A binder for this site on the transposase IS66 central domain-containing protein from Morganellaceae faces a mixed chemical problem. The largely helical surface sets aromatic and aliphatic side chains among acidic and basic ones, so covering the nonpolar groups also means accommodating their charged neighbours.

Target sequence: MAHARRKFTEAQKVQPGKKAGRAEQGLTFIARLYAIEREAQPFSPDERRRLRQEKATPILKDFYDWLTEASRTVLPKSAIGTAITYALNQWLKLCLSGRRSYQY

Starting nanobody (VHH) sequence: QVQLVESGGGLVQAGGSLRLSCAASGFTVSTNSMYWYRQAPGKEREWVAAIFASTGATEYADSVKGRFTISRDNAKNTVYLQMNSLKPEDTAVYYCYVRRSGDYWGQGTQVTVSA

Predicted structure:
């Protein structure tokens, strides 16, 4: 997830005059996931796992919906299009691996 | 199979309100993220609002935030866009959209806001 966040931050920087917040929308999803990880830190390993499944999984599903919707409405070669493509490529890998999506 | 039918558009004075409806068939709105887009004359289609399937969270374009509300009625399989404090800049054809195996758009409903 940290690499995906960097891609969206980079897209936000190179599109300063444009508004739209497509990069900001992506960063908002990522920030919600990081907030869940922060909430989980004081809990036991089993409670952290339950918290992630209960709170992070629905956000991840909605983030995937957003990624696929946004990919249809942005220019693929743009900074935001590149960030979305990167996240989709990493998504399947991170979802299959699961436990390492928060590794920073 | 998948159909989206928008309704509720019309002519309204600035400051007025309209509620758009998007009746869905061929899929369930409660398990699919749903979106409103709009297209003003001479402009590209732009995203307006989203309601996400899993969390029920909503998001809005900055130009409509605080004035528009997206919602859904699962029993009627319908998505709504409540538009308040309408401005002439909101004049557009409004489209309902869902992404499933492909992209599905409604036919659109015209909203015209007069000064």
């Amino acid at each position: 997830m940290a690499h995906a966040r960097r891609k969206f931050t980079e897209a936000q920087k190179v599109q300063p005059g444009k508004k739209a917040g497509r990069a900001e929308q992506g960063l908002t999803f990522i920030a919600r996931l990081y907030a869940i990880e922060r909430e989980a830190q004081p809990f036991s390993p089993d409670e952290r796992r339950r918290l992630r499944q209960e709170k992070a999984t629905p956000i991840l599903k909605d983030f995937y919906d957003w990624l696929t919707e946004a990919s249809r409405t942005v220019l693929p070669k743009s900074a935001i299009g590149t960030a979305i493509t990167y996240a989709l490529n990493q998504w399947l890998k991170l979802c299959l691996s699961g436990r390492r999506s928060y590794q920073y | 199979q998948v159909q989206l039918v928008e309704s509720g558009g019309g002519l309204v004075q600035a400051g007025g309100s309209l509620r758009l409806s998007c009746a869905a068939s061929g899929f369930t709105v409660s398990t699919n993220s749903m979106y409103w887009y709009r297209q003003a004359p001479g402009k590209e289609r732009e995203w307006v609002a989203a309601i996400f399937a899993s969390t029920g969270a909503t998001e809005y374009a900055d130009s409509v935030k605080g004035r528009f509300t997206i919602s859904r009625d699962n029993a009627k399989n319908t998505v709504y866009l409540q538009m308040n404090s309408l401005k002439p800049e909101d004049t557009a054809v409004y489209y309902c959209y869902v992404r499933r195996s492909g992209d599905y758009w409604g036919q659109g409903t015209q909203v015209t806001v007069s000064a």

All structures and outcomes here come from a structure prediction model, and no binding has been measured. Numbering is sequential along each chain, with no antibody scheme applied. Every mutation is in the binder, and each mutant is built on and compared with the best design so far, called the parent.

Y35I changes a CDR1 tyrosine that hydrogen-bonds to the backbone of target D65 and rests against target E69. Predicted affinity falls sharply, and the model cannot place the mutant reliably. Isoleucine lacks both the ring and the hydroxyl, either of which may matter.

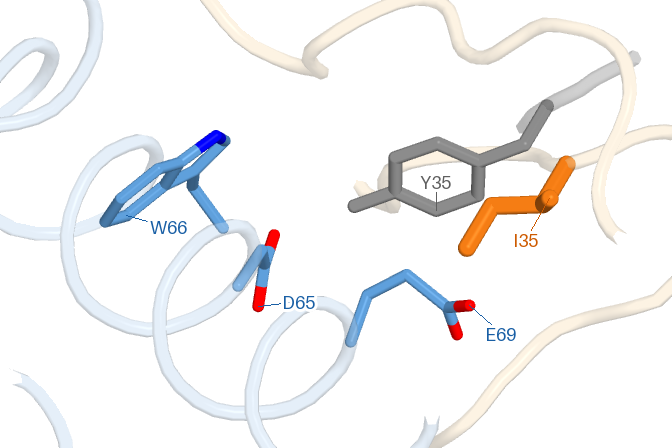
Y35I near target D65, W66 and E69, with the old side chain gray, the new one orange and target residues blue. Dashes in these pictures mark polar contacts in a single prediction; the text counts only contacts that most of the models share.

F52W+E59N+D103E alters a CDR2 phenylalanine lying against target F29, D62 and W66, a CDR2 glutamate grazing target T28, and a CDR3 aspartate salt-bridged to target R72. The mutant ranks far lower. No dependable complex emerges, and the loss cannot be assigned to any one mutation.

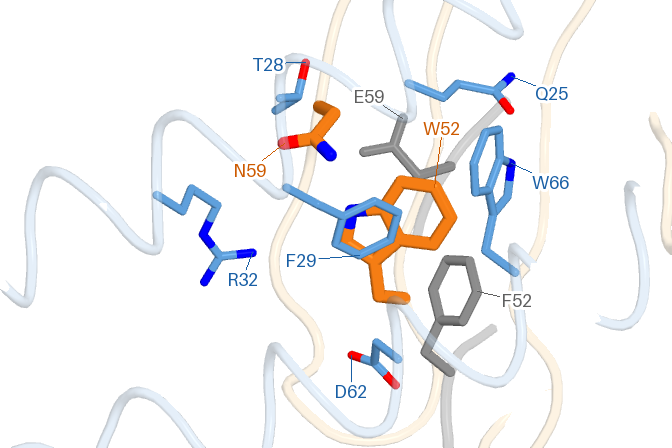
F52W and E59N with target Q25, T28, F29, R32, D62 and W66.

Y35F+T55N+D103E removes the hydroxyl that reaches target D65 and lengthens the acid paired with target R72. It also replaces a CDR2 threonine that touches target P58 and I59 and hydrogen-bonds to target D62. By the model, this mutant is much less likely to bind. Its placement is uncertain, though disturbed hydrogen bonding is a plausible cause.

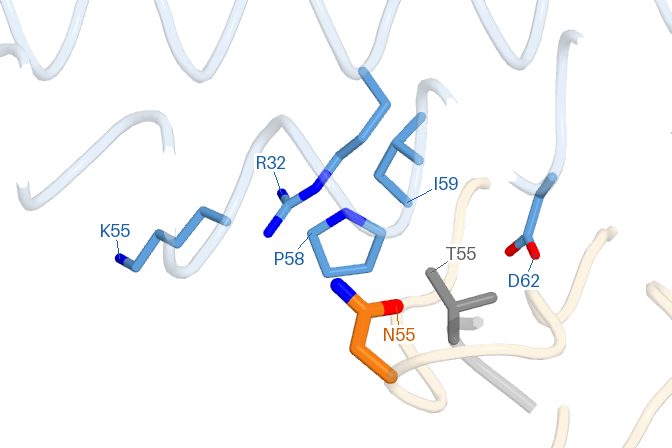
T55N with target R32, K55, P58, I59 and D62.

S33T+F52K+A53V changes a CDR1 serine hydrogen-bonded to target D65, the ring against target F29 and W66, and a CDR2 alanine at the fringe of target D62 and D65. Predicted affinity falls steeply, with no trustworthy interface. Putting a charge against the target's aromatic residues may be costly, but the lysine is not tested alone.

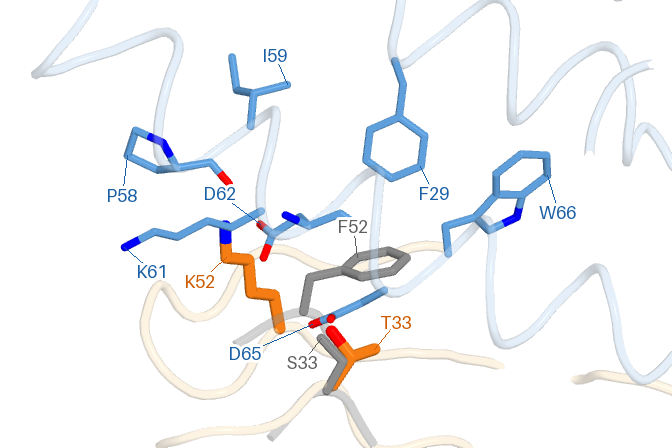
S33T and F52K, overlaid on the parent's pose, near target F29, D62, D65 and W66.

F52L+A53L+E59K replaces the same ring and alanine and reverses the charge beside target T28. This combination ranks far below the parent and has no well-defined binding mode. Lost aromatic surface, crowding and the new positive charge could each contribute.

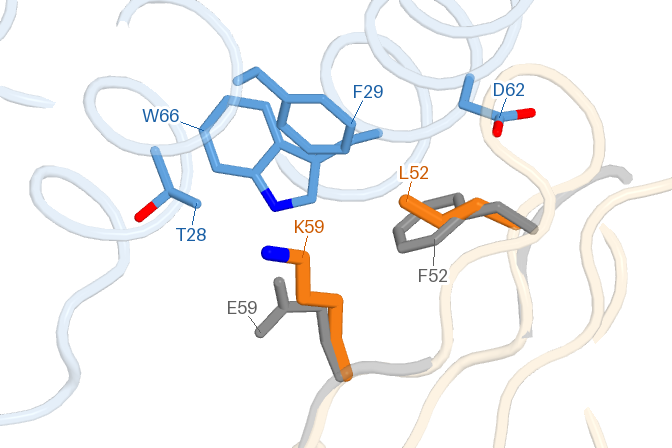
F52L and E59K, overlaid on the parent's pose, with target T28, F29, D62 and W66.

S54K+T55Q+R99W changes two CDR2 residues that contact target P58 and bond through their backbones to target D62. The CDR3 arginine touches target T68 and sits near the like charge of target R72. The model finds binding much less likely and settles on no clear arrangement. Longer side chains may disturb the loop around target D62, although the tryptophan's effect is inseparable from theirs.

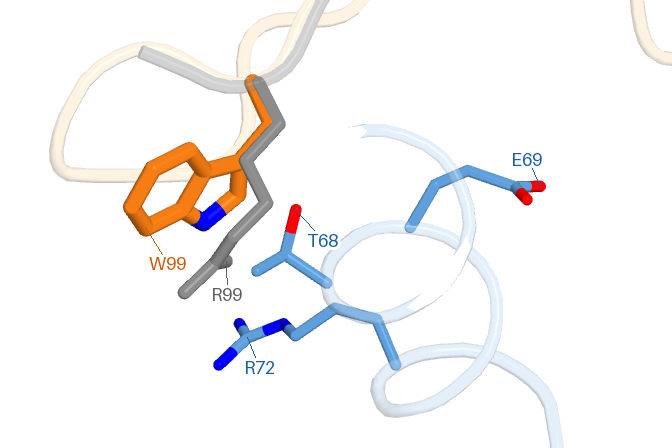
R99W, overlaid on the parent's pose, with target T68, E69 and R72.

S33A removes only the hydroxyl that bonds to target D65. Predicted affinity falls a long way, and the docking becomes unreliable. This suggests that the hydrogen bond helps hold the starting pose.

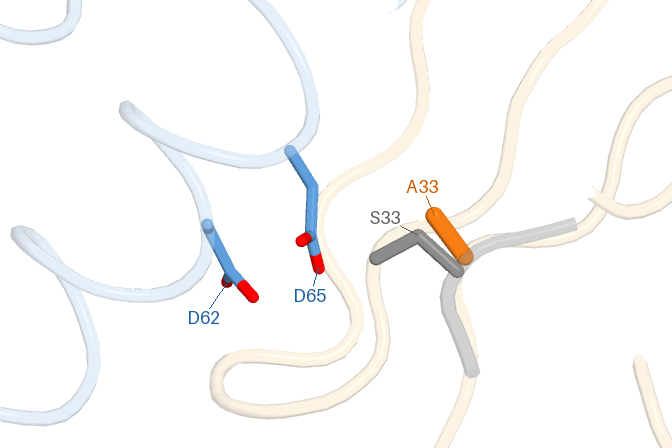
S33A with target D62 and D65.

S54K alone replaces the serine next to target P58 and D62. The mutant ranks far lower and yields no convincing complex. Repulsion from nearby target K61 is one possible reason.

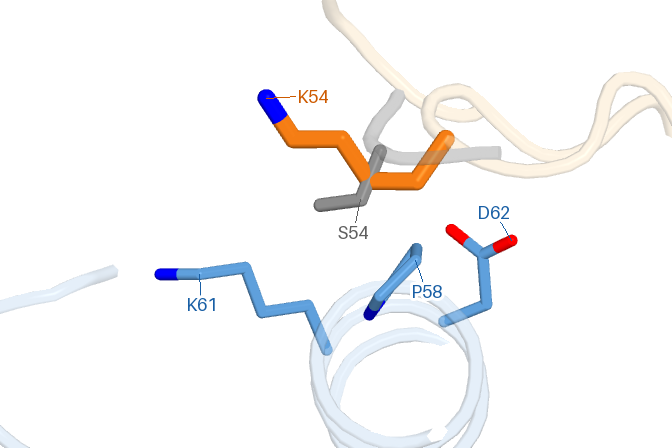
S54K with target P58, K61 and D62.

F52W+T55S+R99P changes the ring against target F29 and W66, the threonine bonded to target D62, and the arginine near target R72. Predicted affinity rises, and this mutant becomes the parent.

The pose shifts. Binder W52 keeps the phenylalanine's partners, S55 retains its hydrogen bonds to target D62 but leaves target I59, and P99 rests on target E69. Binder E59 now presses against target T28 and forms a salt bridge with target R32, while binder S33 and Y35 lose their bonds to target D65. A broader ring and relief of charge repulsion may explain the gain, but no mutation earns separate credit. The earlier loss with F52W+E59N+D103E evidently does not rule out tryptophan here.

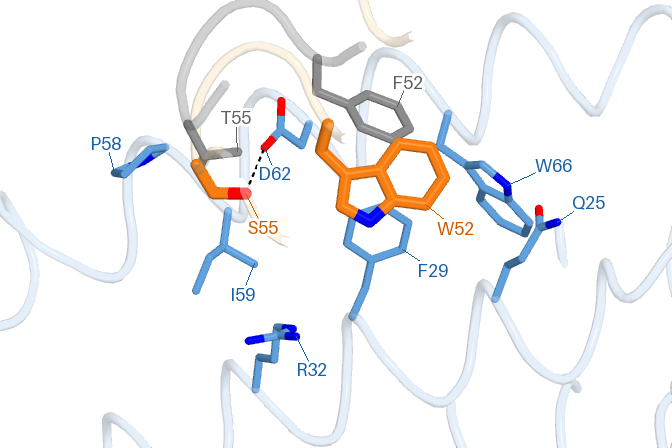
T55S and F52W with target Q25, F29, R32, P58, I59, D62 and W66.

S55Q+E59L+G102M replaces the serine bonded to target D62, the glutamate paired with target R32, and a CDR3 glycine skimming target R72. By the model, the mutant is far less likely to bind. Its contacts cannot be established, but giving up both the short hydroxyl side chain and the carboxylate probably removes polar support.

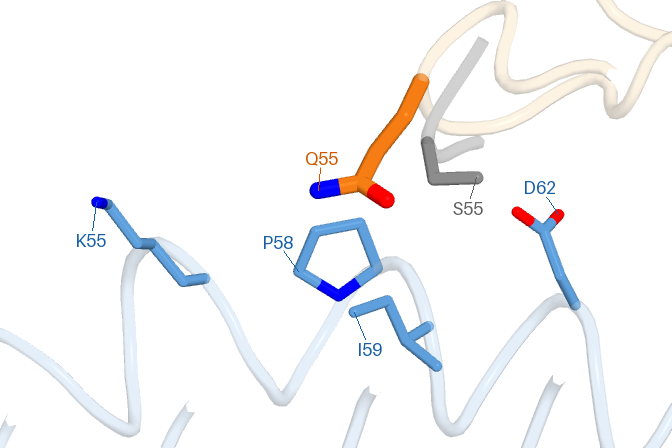
S55Q, overlaid on the parent's pose, with target K55, P58, I59 and D62.

G56V adds a branched side chain to a CDR2 glycine in marginal contact with target D62. The mutant ranks much lower, with no reliable placement. The contacts do not explain this; the loop may need a backbone conformation that glycine adopts more easily.

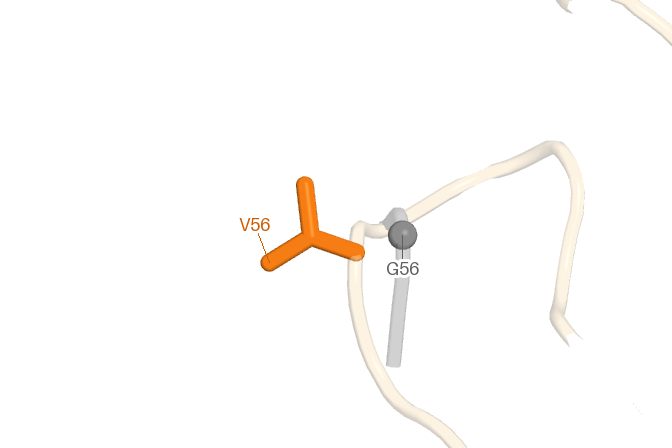
G56V, overlaid on the parent's pose, with no target residue close enough to draw.

W52F+A57L+P99R restores the starting residues at the positions touching target W66 and E69, and enlarges a CDR2 alanine that just reaches target R32. Predicted affinity falls heavily, leaving the interface unresolved. The reversions may undo the earlier gain, though the leucine's part is unknown.

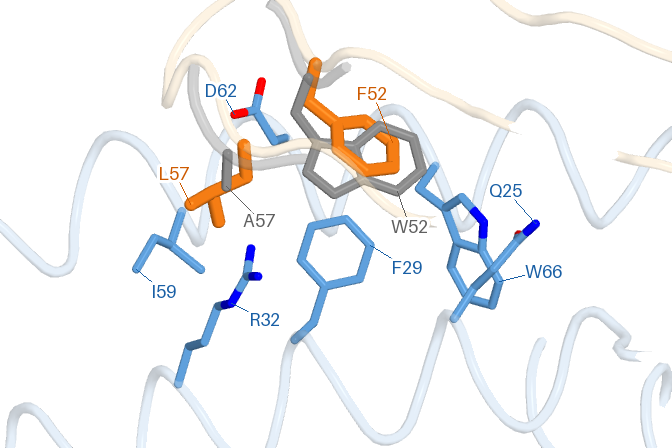
W52F and A57L with target Q25, F29, R32, I59, D62 and W66.

A53L+G102S+D103G enlarges two residues that brush target D62 and R72, respectively, and removes the aspartate salt-bridged to that arginine. The mutant ranks well below the parent, and the model offers no credible complex. Crowding in CDR2, altered CDR3 flexibility and the lost charge are all candidate causes.

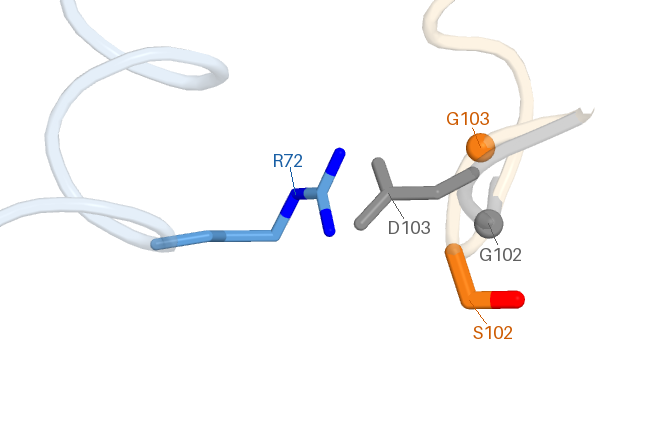
G102S and D103G, overlaid on the parent's pose, with target R72.

S54Y replaces a serine that, in this parent, contacts target P58 and K61 and bonds to target D62 through both backbone and side chain. The mutant is more likely to bind, by the model, and is carried forward. Binder Y54 gives up the side-chain bond, keeps the backbone one, and lies against target P58, K61 and D62. Binder A53 gains a backbone bond to target D62, and W52 reaches target Q25. The ring probably suits the nonpolar surface of the proline and the lysine's methylene groups, so size alone is unlikely to explain the S54K result.

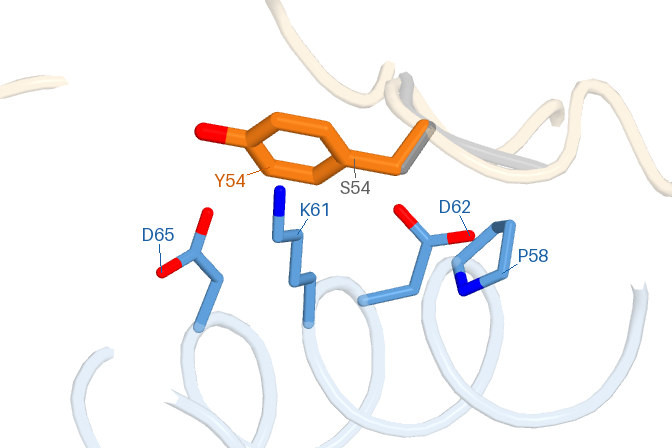
S54Y with target P58, K61, D62 and D65.

W52F+Y54G+D103S shrinks the ring against target Q25, F29, D62 and W66, removes the ring over target P58 and K61, and replaces the acid paired with target R72. The fall in predicted affinity is large, and no firm binding geometry remains. Reduced aromatic packing is a likely contributor, though the lost charge may also count.

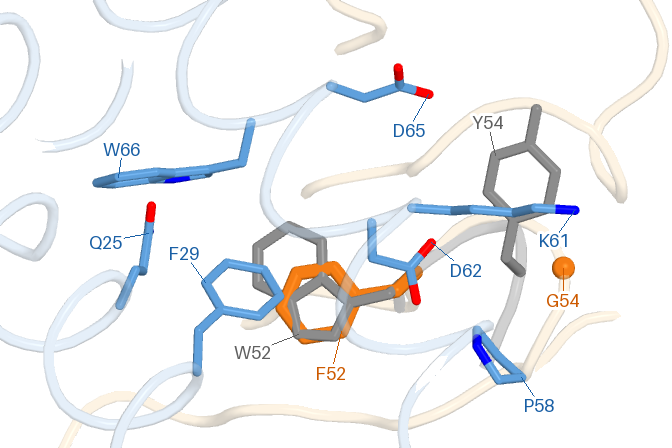
W52F and Y54G, overlaid on the parent's pose, near target Q25, F29, P58, K61, D62 and W66.

A57L+S101D+D103E changes the alanine near target R32, a CDR3 serine without a persistent target contact, and the aspartate bridging to target R72. This mutant ranks higher and becomes the parent. Binder L57 fits against target R32 and I59, D101 finds no steady partner, and E103 loses the salt bridge and only grazes target T73. The leucine's added packing is the most visible explanation, but it is not isolated, and both A57L and D103E also occur in much lower-ranked mutants.

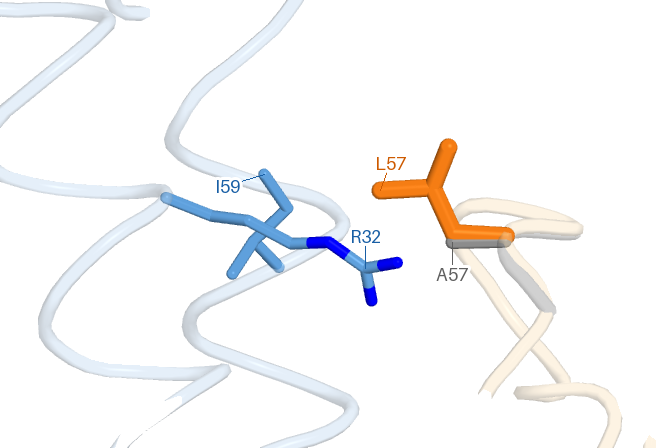
A57L with target R32 and I59.

Y54P replaces the tyrosine that covers target P58 and K61 and bonds through its backbone to target D62. Binding becomes far less likely by the model, which cannot position the mutant with confidence. Proline has no aromatic ring or backbone NH and constrains the loop, so it probably disrupts both packing and hydrogen bonding.

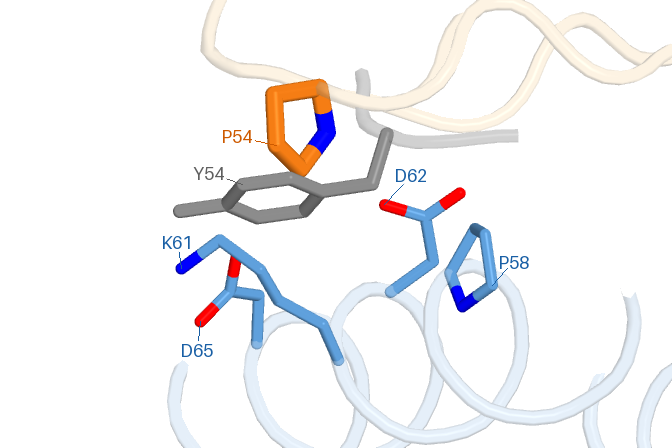
Y54P with target P58, K61, D62 and D65.

The best design overall carries F52W+S54Y+T55S+A57L+R99P+S101D+D103E. It ranks far higher than the start, and its interface is predicted with confidence.

Final sequence: QVQLVESGGGLVQAGGSLRLSCAASGFTVSTNSMYWYRQAPGKEREWVAAIWAYSGLTEYADSVKGRFTISRDNAKNTVYLQMNSLKPEDTAVYYCYVPRDGEYWGQGTQVTVSA

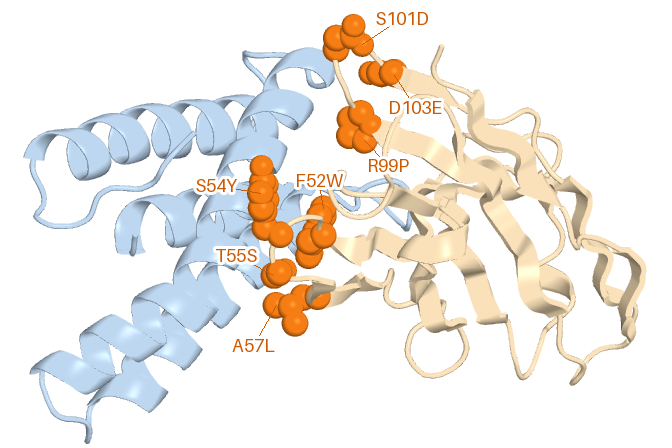
The whole final complex, with the target pale blue, the binder pale orange and side chains that differ from the start as orange spheres.

The predictions favor a binder whose CDR2 surrounds target D62 with hydrogen bonds and covers the neighbouring nonpolar surface. The preferred combination has tryptophan at binder position 52 against target F29 and W66, tyrosine at 54 over target P58 and K61, and leucine at 57 against target R32 and I59. The backbone of binder positions 53 to 55 and a small hydroxyl side chain at 55 engage target D62. Alongside them, the backbone of binder T58 bonds to target R32, and binder E59 bonds to target Q25 and T28.

Outside CDR2, binder framework residues E44 and W47 lie against target K19 and against target G21 and Q25, respectively. Binder Y97 and an uncharged P99 meet target E69. The best design does without the salt bridge to target R72.

The predictions argue most directly against lysine or proline at binder position 54 and valine at 56, and against S33A and Y35I in the starting pose. Nonaromatic residues at 52, larger residues at 53, amides at 55 and replacement of the glutamate at 59 also look unfavorable, although that evidence comes only from combined mutations.